# Reshaping a nanobody against a Cupriavidus thioesterase

The starting design is a nanobody lying across the strands and N-terminal stretch of a Cupriavidus thioesterase superfamily protein. All structures and binding effects here are computed, not measured.

Target: MADNTFMGEGTPARFATRLKLRNQDTDQFRHVNNAAIATFFEEARMAIFMQDTLADCMEDRHVVVAHLAIDFIAEIFYPGEIDVMTTPIRTGNTSFELTQALYAGGNLCARSSATCVLMDSKQGRPTRLPDPLRQQLVPPVPSACCDAS

Starting nanobody: QVQLVESGGGLVQPGGSLRLSCVASGFTFNSNRLLLMGWFRQAPGKEREGLSLIVYDFSDKTSYSDSVKGRFTISRDNAKNTVYLQMNSLKPEDTAVYYCVADVPRPPSATDYWGQGTQVTVSS

Co-folded model of the target and the binder:
Amino acid sequence: MADNTFMGEGTPARFATRLKLRNQDTDQFRHVNNAAIATFFEEARMAIFMQDTLADCMEDRHVVVAHLAIDFIAEIFYPGEIDVMTTPIRTGNTSFELTQALYAGGNLCARSSATCVLMDSKQGRPTRLPDPLRQQLVPPVPSACCDAS
Amino acid sequence: QVQLVESGGGLVQPGGSLRLSCVASGFTFNSNRLLLMGWFRQAPGKEREGLSLIVYDFSDKTSYSDSVKGRFTISRDNAKNTVYLQMNSLKPEDTAVYYCVADVPRPPSATDYWGQGTQVTVSS
């Protein structure tokens, strides 16, 4: 039997982010609204980029989302906590793609696909992923980079 | 309980084709927990190499390593709970044990399931 890792060498990244639901995230029936779910996925992405170990390489850079798709699978009820699992699935020269899954009470309630671009904040244009960030975003099937498209 | 069973391996000549299948069974968890499936291989004396993955969402996004891109194709049949790897233009360096892997998280823990592997041998 293989070990407990999803991936081979290079220990592909998987991130877990736990968030506490707030009453303001809900409608009048205590259902978490769809807009709040999008912010939970965003919070989970920010948790990766705001790590102290990335502070130097992320100076004067920011991430923009070029495409976001969300599948709403099951209702989420306040109060409680949720978990977001984030997995990189592709990296390019200036971009990367993440798949995210949101769990409440151990049940999958939503999924997200996000295409992200790293921007140089001073020049306002895409910039190459610095090596420390790239090492945080190793997908389960790493491609050779250099696919500019 | 949770099992991944690979099939379709065997001996093939260079330039030939094989289709691997991976059937997932024994999922007593919430059936919607499956996030990713993929194929890995390990040749004798080499590190395990990720080949392809498919994201289990509406988009069915796929990715491939450079070593197999254009020759191998991952696909799925949800009705059969099966993932396939179509392998074309096989080369001797594709000789390896091929593993199916499923990402079925139980947050905050990541949980992977691996098949036992199927041997593919590309030889004259």

Numbering is sequential along each chain, and residues belong to the binder unless marked as the target's. CDR1 and CDR2 rest mainly on the strands, while CDR3 and the framework surround target Phe6. Each variant is compared with its parent, the best design so far.

## Aspartate 103 to leucine

In CDR3, Asp103 touches target Phe6 and forms a salt bridge with target Arg14. Can leucine replace it? The variant is predicted to bind far worse, with no reliable pose. In this arrangement, the charge pair may be an anchor.

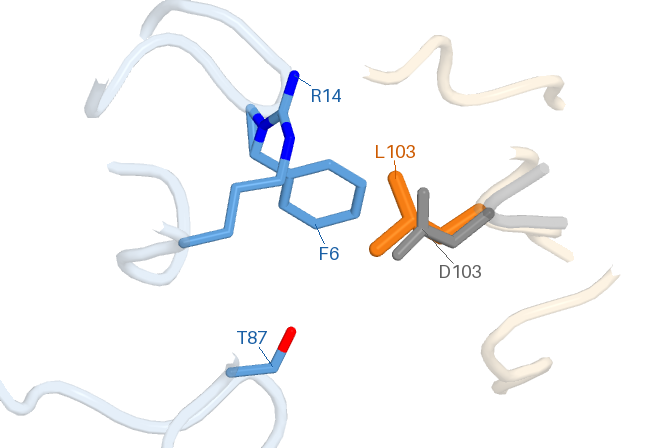
Aspartate 103 (gray) to leucine (orange), with target Phe6, Arg14 and Thr87 in blue. These views use one predicted model apiece and draw its polar contacts as dashes; the description keeps to bonds found in a majority of the models.

## Leucine 35 to glutamine, leucine 36 to phenylalanine, proline 107 to tyrosine

CDR1's Leu35 and Leu36 meet target Ala101 and Phe6 respectively; CDR3's Pro107 meets target Asp83, Met85 and Tyr103. What if all three change? The result ranks worse and cannot be placed confidently, leaving the cause open.

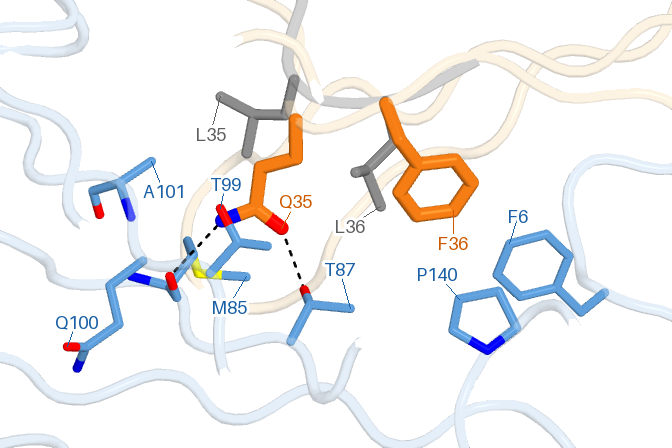
Leucine 35 to glutamine and leucine 36 to phenylalanine, near target Phe6 and Ala101.

## Asparagine 30 to serine, leucine 36 to glycine, aspartate 103 to leucine

CDR1's Asn30 has no steady partner, while Leu36 and Asp103 share target Phe6. Does this combination suit Leu103? It scores far below the parent. No dependable pose emerges; plausibly nothing compensates for the missing salt bridge.

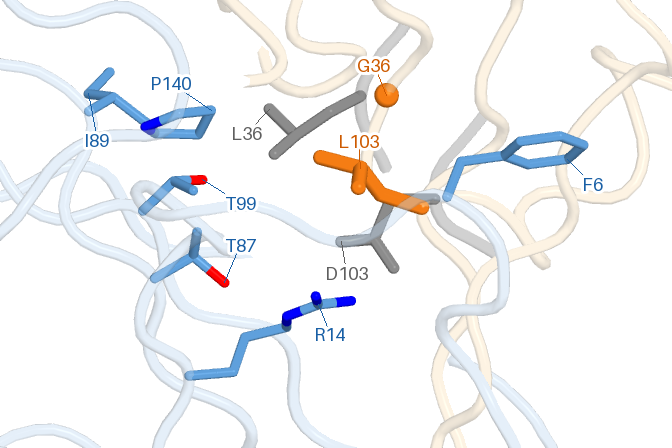
Aspartate 103 to leucine and leucine 36 to glycine, near target Phe6 and Arg14.

## Tyrosine 56 to aspartate, proline 105 to tyrosine

CDR2's Tyr56 makes a backbone hydrogen bond with target Arg111, and CDR3's Pro105 touches target Met85. What do an acid and an aromatic ring bring? Together they are predicted to strengthen binding, and both are kept. Asp56 forms a salt bridge with target Arg111. Tyr105 hydrogen-bonds to target Asp83 and lies against target Met85, Tyr103 and Gly106. Either could explain the gain.

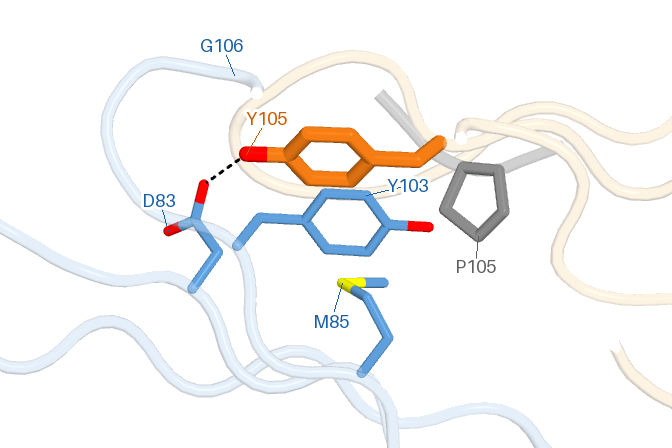
Proline 105 to tyrosine, near target Asp83, Met85 and Tyr103.

## Aspartate 103 to glutamate, tyrosine 105 to valine

Can a longer acid and a smaller hydrophobe serve target Arg14 and Asp83, the current partners? The pair is expected to hurt greatly, and the pose is uncertain. Valine cannot supply tyrosine's hydrogen bond, though glutamate may also fit poorly.

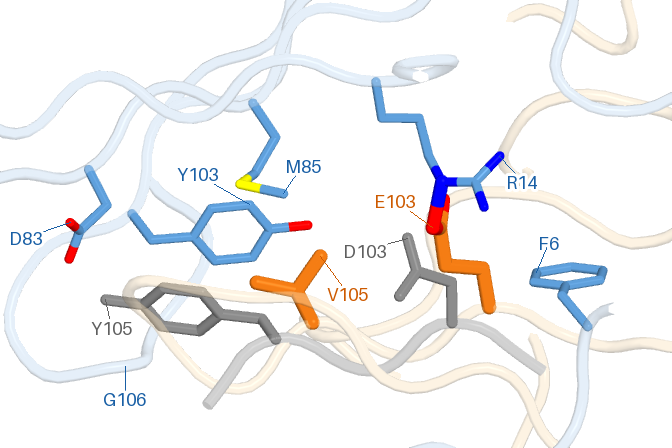
Aspartate 103 to glutamate and tyrosine 105 to valine, near target Arg14 and Asp83.

## Proline 108 to isoleucine, aspartate 112 to glutamate

In CDR3, Pro108 grazes the strands, while Asp112 hydrogen-bonds to target Thr5 and touches target Phe6. Does extra reach matter? The variant ranks about level, so the parent stays. Ile108 reaches target Arg18 and Asp83, and Glu112 keeps the same neighbours, without evident benefit.

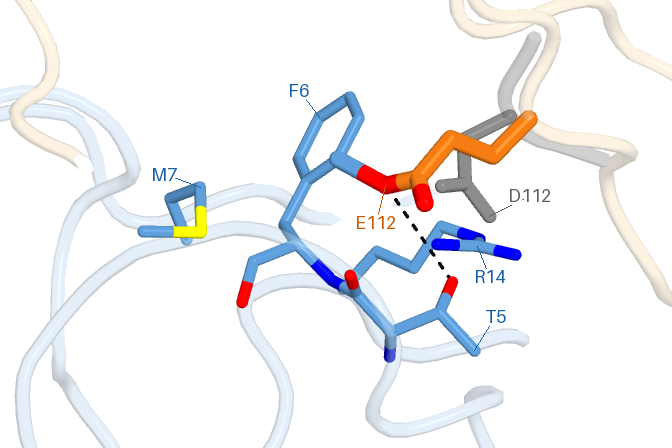
Aspartate 112 to glutamate, near target Thr5 and Phe6.

## Tyrosine 105 to arginine

Tyr105 hydrogen-bonds to target Asp83, so would a positive charge suit that acid? Arginine is predicted to bind far worse, with no trustworthy pose. This lone substitution suggests that charge cannot replace the ring's fit against target Met85 and Tyr103.

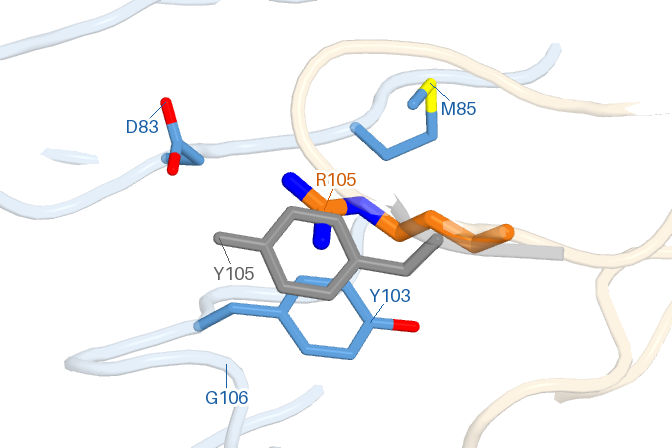
Tyrosine 105 to arginine, near target Asp83, Met85 and Tyr103.

## Tyrosine 105 to valine, aspartate 112 to asparagine

These residues hydrogen-bond to target Asp83 and Thr5. What follows from shrinking one and neutralizing the other? The variant ranks far worse. Val105 retains target Met85 and Tyr103 but misses the acid, and Asn112 has no lasting contact. Both losses may contribute.

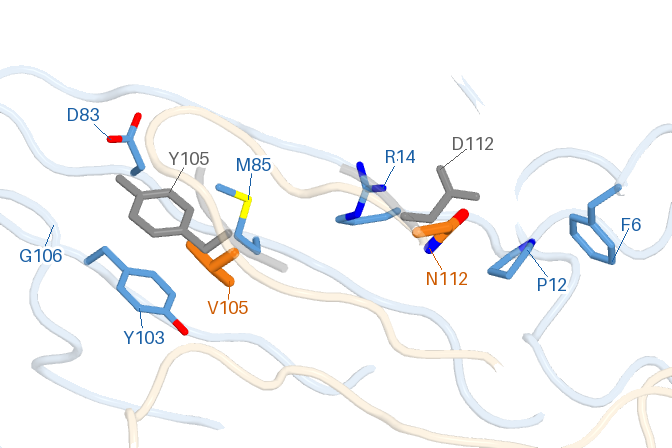
Tyrosine 105 to valine and aspartate 112 to asparagine, near target Asp83 and Phe6.

## Tyrosine 105 to proline, proline 108 to glycine, aspartate 112 to tyrosine

Tyr105 holds target Asp83, Pro108 brushes it, and Asp112 holds target Thr5. How does a rebuilt loop fare? It scores far below the parent. The pose moves, Tyr112 meets target Arg14, and Pro105 keeps only target Tyr103. Lost packing and glycine's flexibility are possible causes.

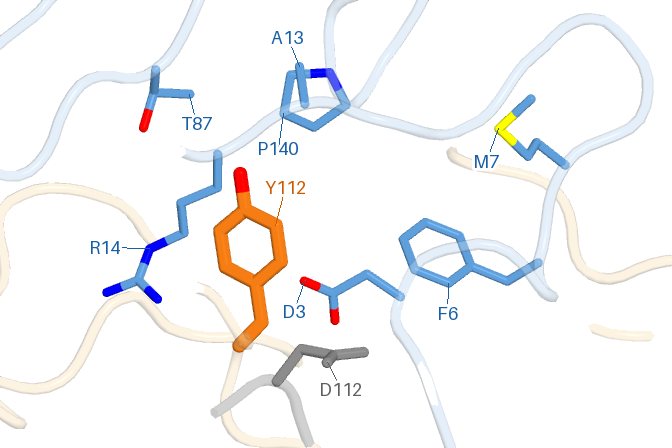
Aspartate 112 to tyrosine, near target Phe6 and Arg14.

## Aspartate 112 to tyrosine

What if only Asp112, beside target Thr5 and Phe6, changes? This variant is predicted to bind better and becomes the parent. Tyr112 settles against target Thr11 and Pro12, and framework Phe40 joins it on that proline. Aromatic rings pack well against proline, a likely benefit that the previous combination concealed.

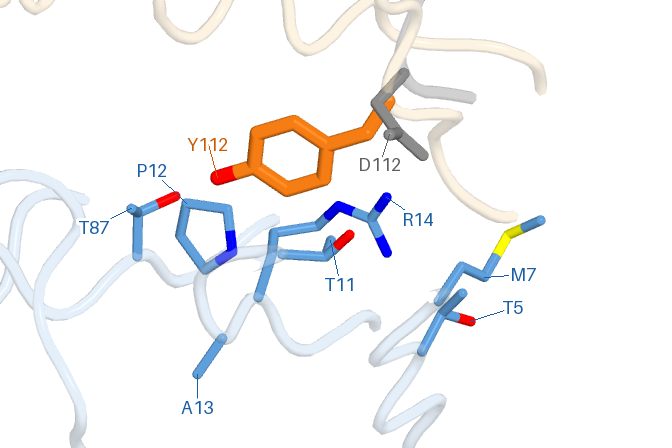
Aspartate 112 to tyrosine, near target Thr5, Thr11 and Pro12.

## Threonine 111 to serine

CDR3's Thr111 only skims target Arg14. Does its methyl group count? Predicted binding is essentially unchanged, and the parent stays. Serine skims the same residue, suggesting that the methyl contributes little.

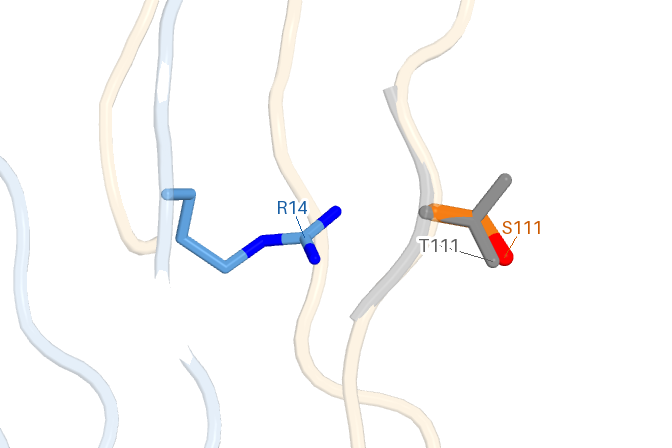
Threonine 111 to serine, near target Arg14.

## Leucine 36 to arginine, tyrosine 112 to tryptophan

Leu36 now touches target Pro140, and Tyr112 covers target Thr11 and Pro12. Is there room for more bulk? The pair is predicted to weaken binding. In a shifted pose, Trp112 hardly engages, while Arg36 hydrogen-bonds to the backbone of target Pro12 and Ala13 but approaches target Arg14. Repulsion and lost packing may outweigh those bonds.

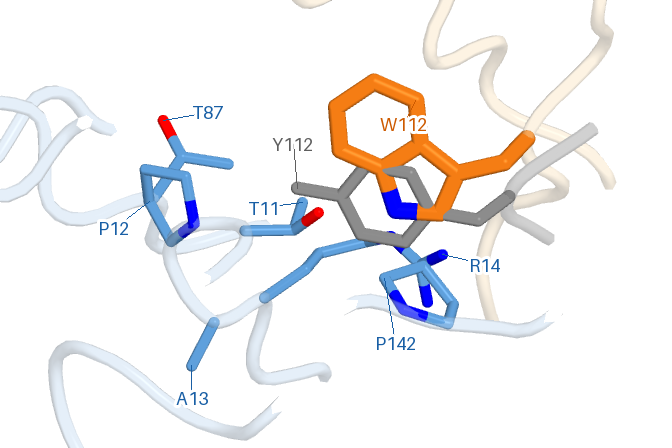
Tyrosine 112 to tryptophan, near target Thr11 and Pro12.

## Serine 109 to tryptophan

CDR3's Ser109 lightly brushes target Arg14, Ala16 and Met85. What would a large ring do? It is expected to hurt. Trp109 finds little contact and Pro108 leaves target Arg18, so the bulk probably disturbs the loop.

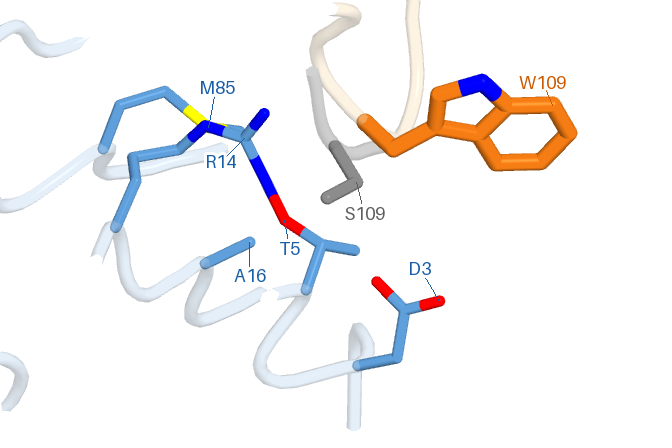
Serine 109 to tryptophan, near target Asp3 and Met85.

## Leucine 35 to arginine, leucine 36 to valine, alanine 110 to valine

Leu35 rests on target Met85 and Tyr103, Leu36 on target Pro140, and CDR3's Ala110 on target Arg14. Are they replaceable together? The variant ranks far worse. The binder shifts: Arg35 hydrogen-bonds to target Thr87 and the target Met85 backbone, Val36 meets that threonine, and Val110 disengages. Placing a charge on a largely nonpolar patch may be costly.

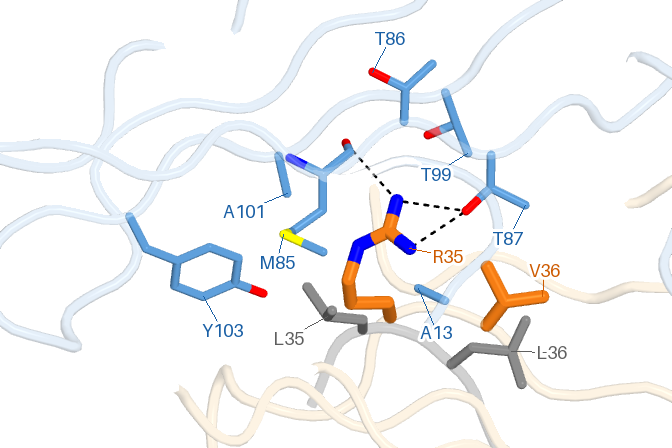
Leucine 35 to arginine and leucine 36 to valine, near target Met85 and Thr87.

## Phenylalanine 58 to threonine, aspartate 103 to leucine, threonine 111 to tyrosine

CDR2's Phe58 touches target Ile73, Leu108 and Arg111; Asp103 pairs with target Arg14, which Thr111 skims. How does Leu103 fare in this company? The variant scores above the parent, and all three substitutions carry forward. In a new pose, Thr58 hydrogen-bonds to target Arg111, Leu103 meets target Thr87, and Tyr111 lies along target Gly10 to Pro12. This packing may make the salt bridge dispensable, though no substitution can be credited alone.

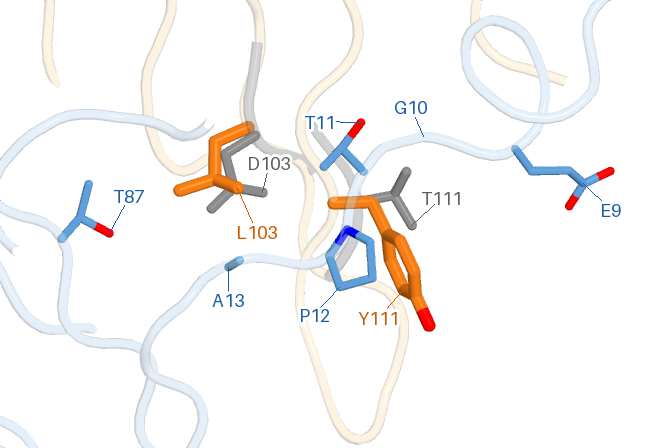
Threonine 111 to tyrosine and aspartate 103 to leucine, near target Pro12 and Thr87, with the old binder laid onto the new pose.

## Serine 109 to threonine

Ser109 now grazes target Ala13, Ala16 and Met85. Does an added methyl register? The variant scores about the same and is not kept. Thr109 remains just as peripheral, which probably explains why.

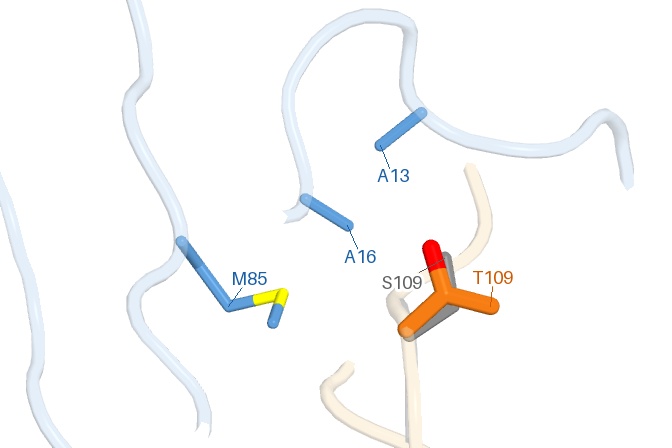
Serine 109 to threonine, near target Ala13, Ala16 and Met85.

## Tyrosine 105 to valine, tyrosine 111 to threonine

These rings reach target Asp83 and Pro12 respectively. Would smaller side chains suffice? They are predicted to weaken binding sharply. Each keeps its other neighbours but loses that partner, suggesting that reach matters.

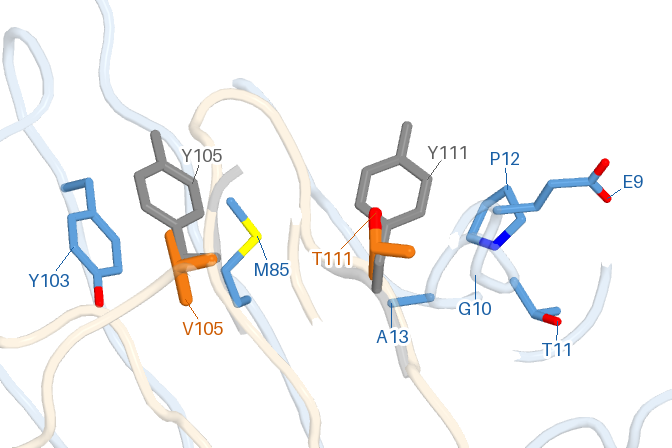
Tyrosine 105 to valine and tyrosine 111 to threonine, near target Met85 and Pro12.

## Tyrosine 105 to valine, serine 109 to tyrosine, tyrosine 113 to isoleucine

Tyr105 holds target Asp83, Ser109 is peripheral, and CDR3's Tyr113 touches target Glu9 and Gly10. Can one new ring stand in for two? The variant is predicted to bind far worse. Val105 misses the acid, Tyr109 scarcely engages, Ile113 has no steady partner, and Asp56 loses its salt bridge. These losses probably add up.

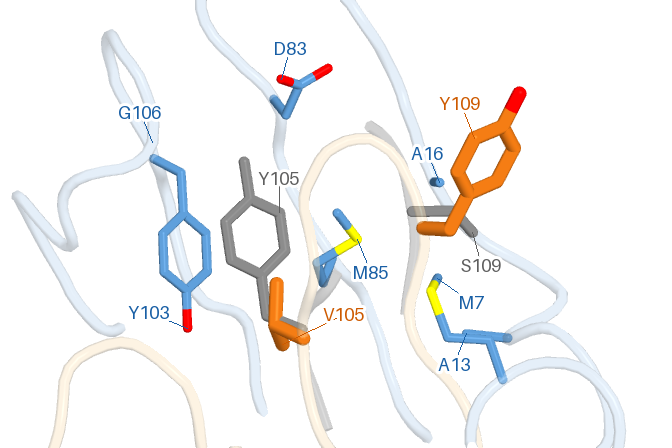
Tyrosine 105 to valine and serine 109 to tyrosine, near target Asp83 and Met85.

## What this target wants

The best design carries Asp56, Thr58, Leu103, Tyr105, Tyr111 and Tyr112. It ranks far better than the start, with a confidently modelled interface.

Final nanobody: QVQLVESGGGLVQPGGSLRLSCVASGFTFNSNRLLLMGWFRQAPGKEREGLSLIVDDTSDKTSYSDSVKGRFTISRDNAKNTVYLQMNSLKPEDTAVYYCVALVYRPPSAYYYWGQGTQVTVSS

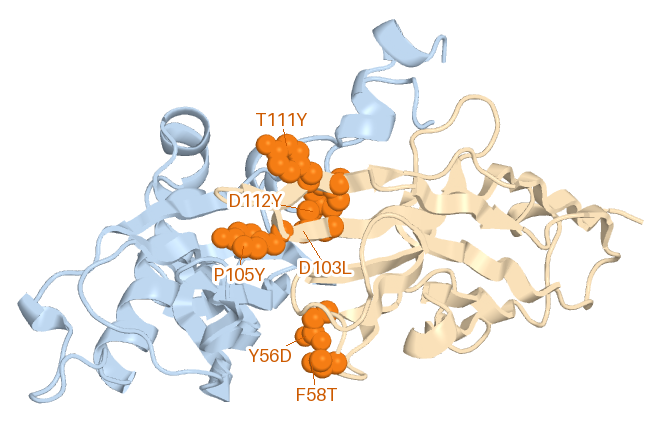
The final complex, with the target pale blue, the binder pale orange and substituted side chains as orange spheres.

The predictions most consistently favor tyrosine at 105, offering a ring to target Met85 and Tyr103 and a hydrogen bond to target Asp83. They also favor tyrosines at 111 and 112 along target Gly10 to Ala13; in the final pose, Tyr112 bonds backbone to backbone with target Thr11 and reaches target Pro139 and Pro140.

With support only from combined substitutions, they favor an acid at 56 and a small hydroxyl side chain at 58 facing target Arg111, and leucines at 35, 36 and 103 over target Met85 and Thr87. They disfavor replacing Tyr105, adding bulk at 109, combinations with arginine at 35 or 36, and removing Asp103's salt bridge without new packing to compensate.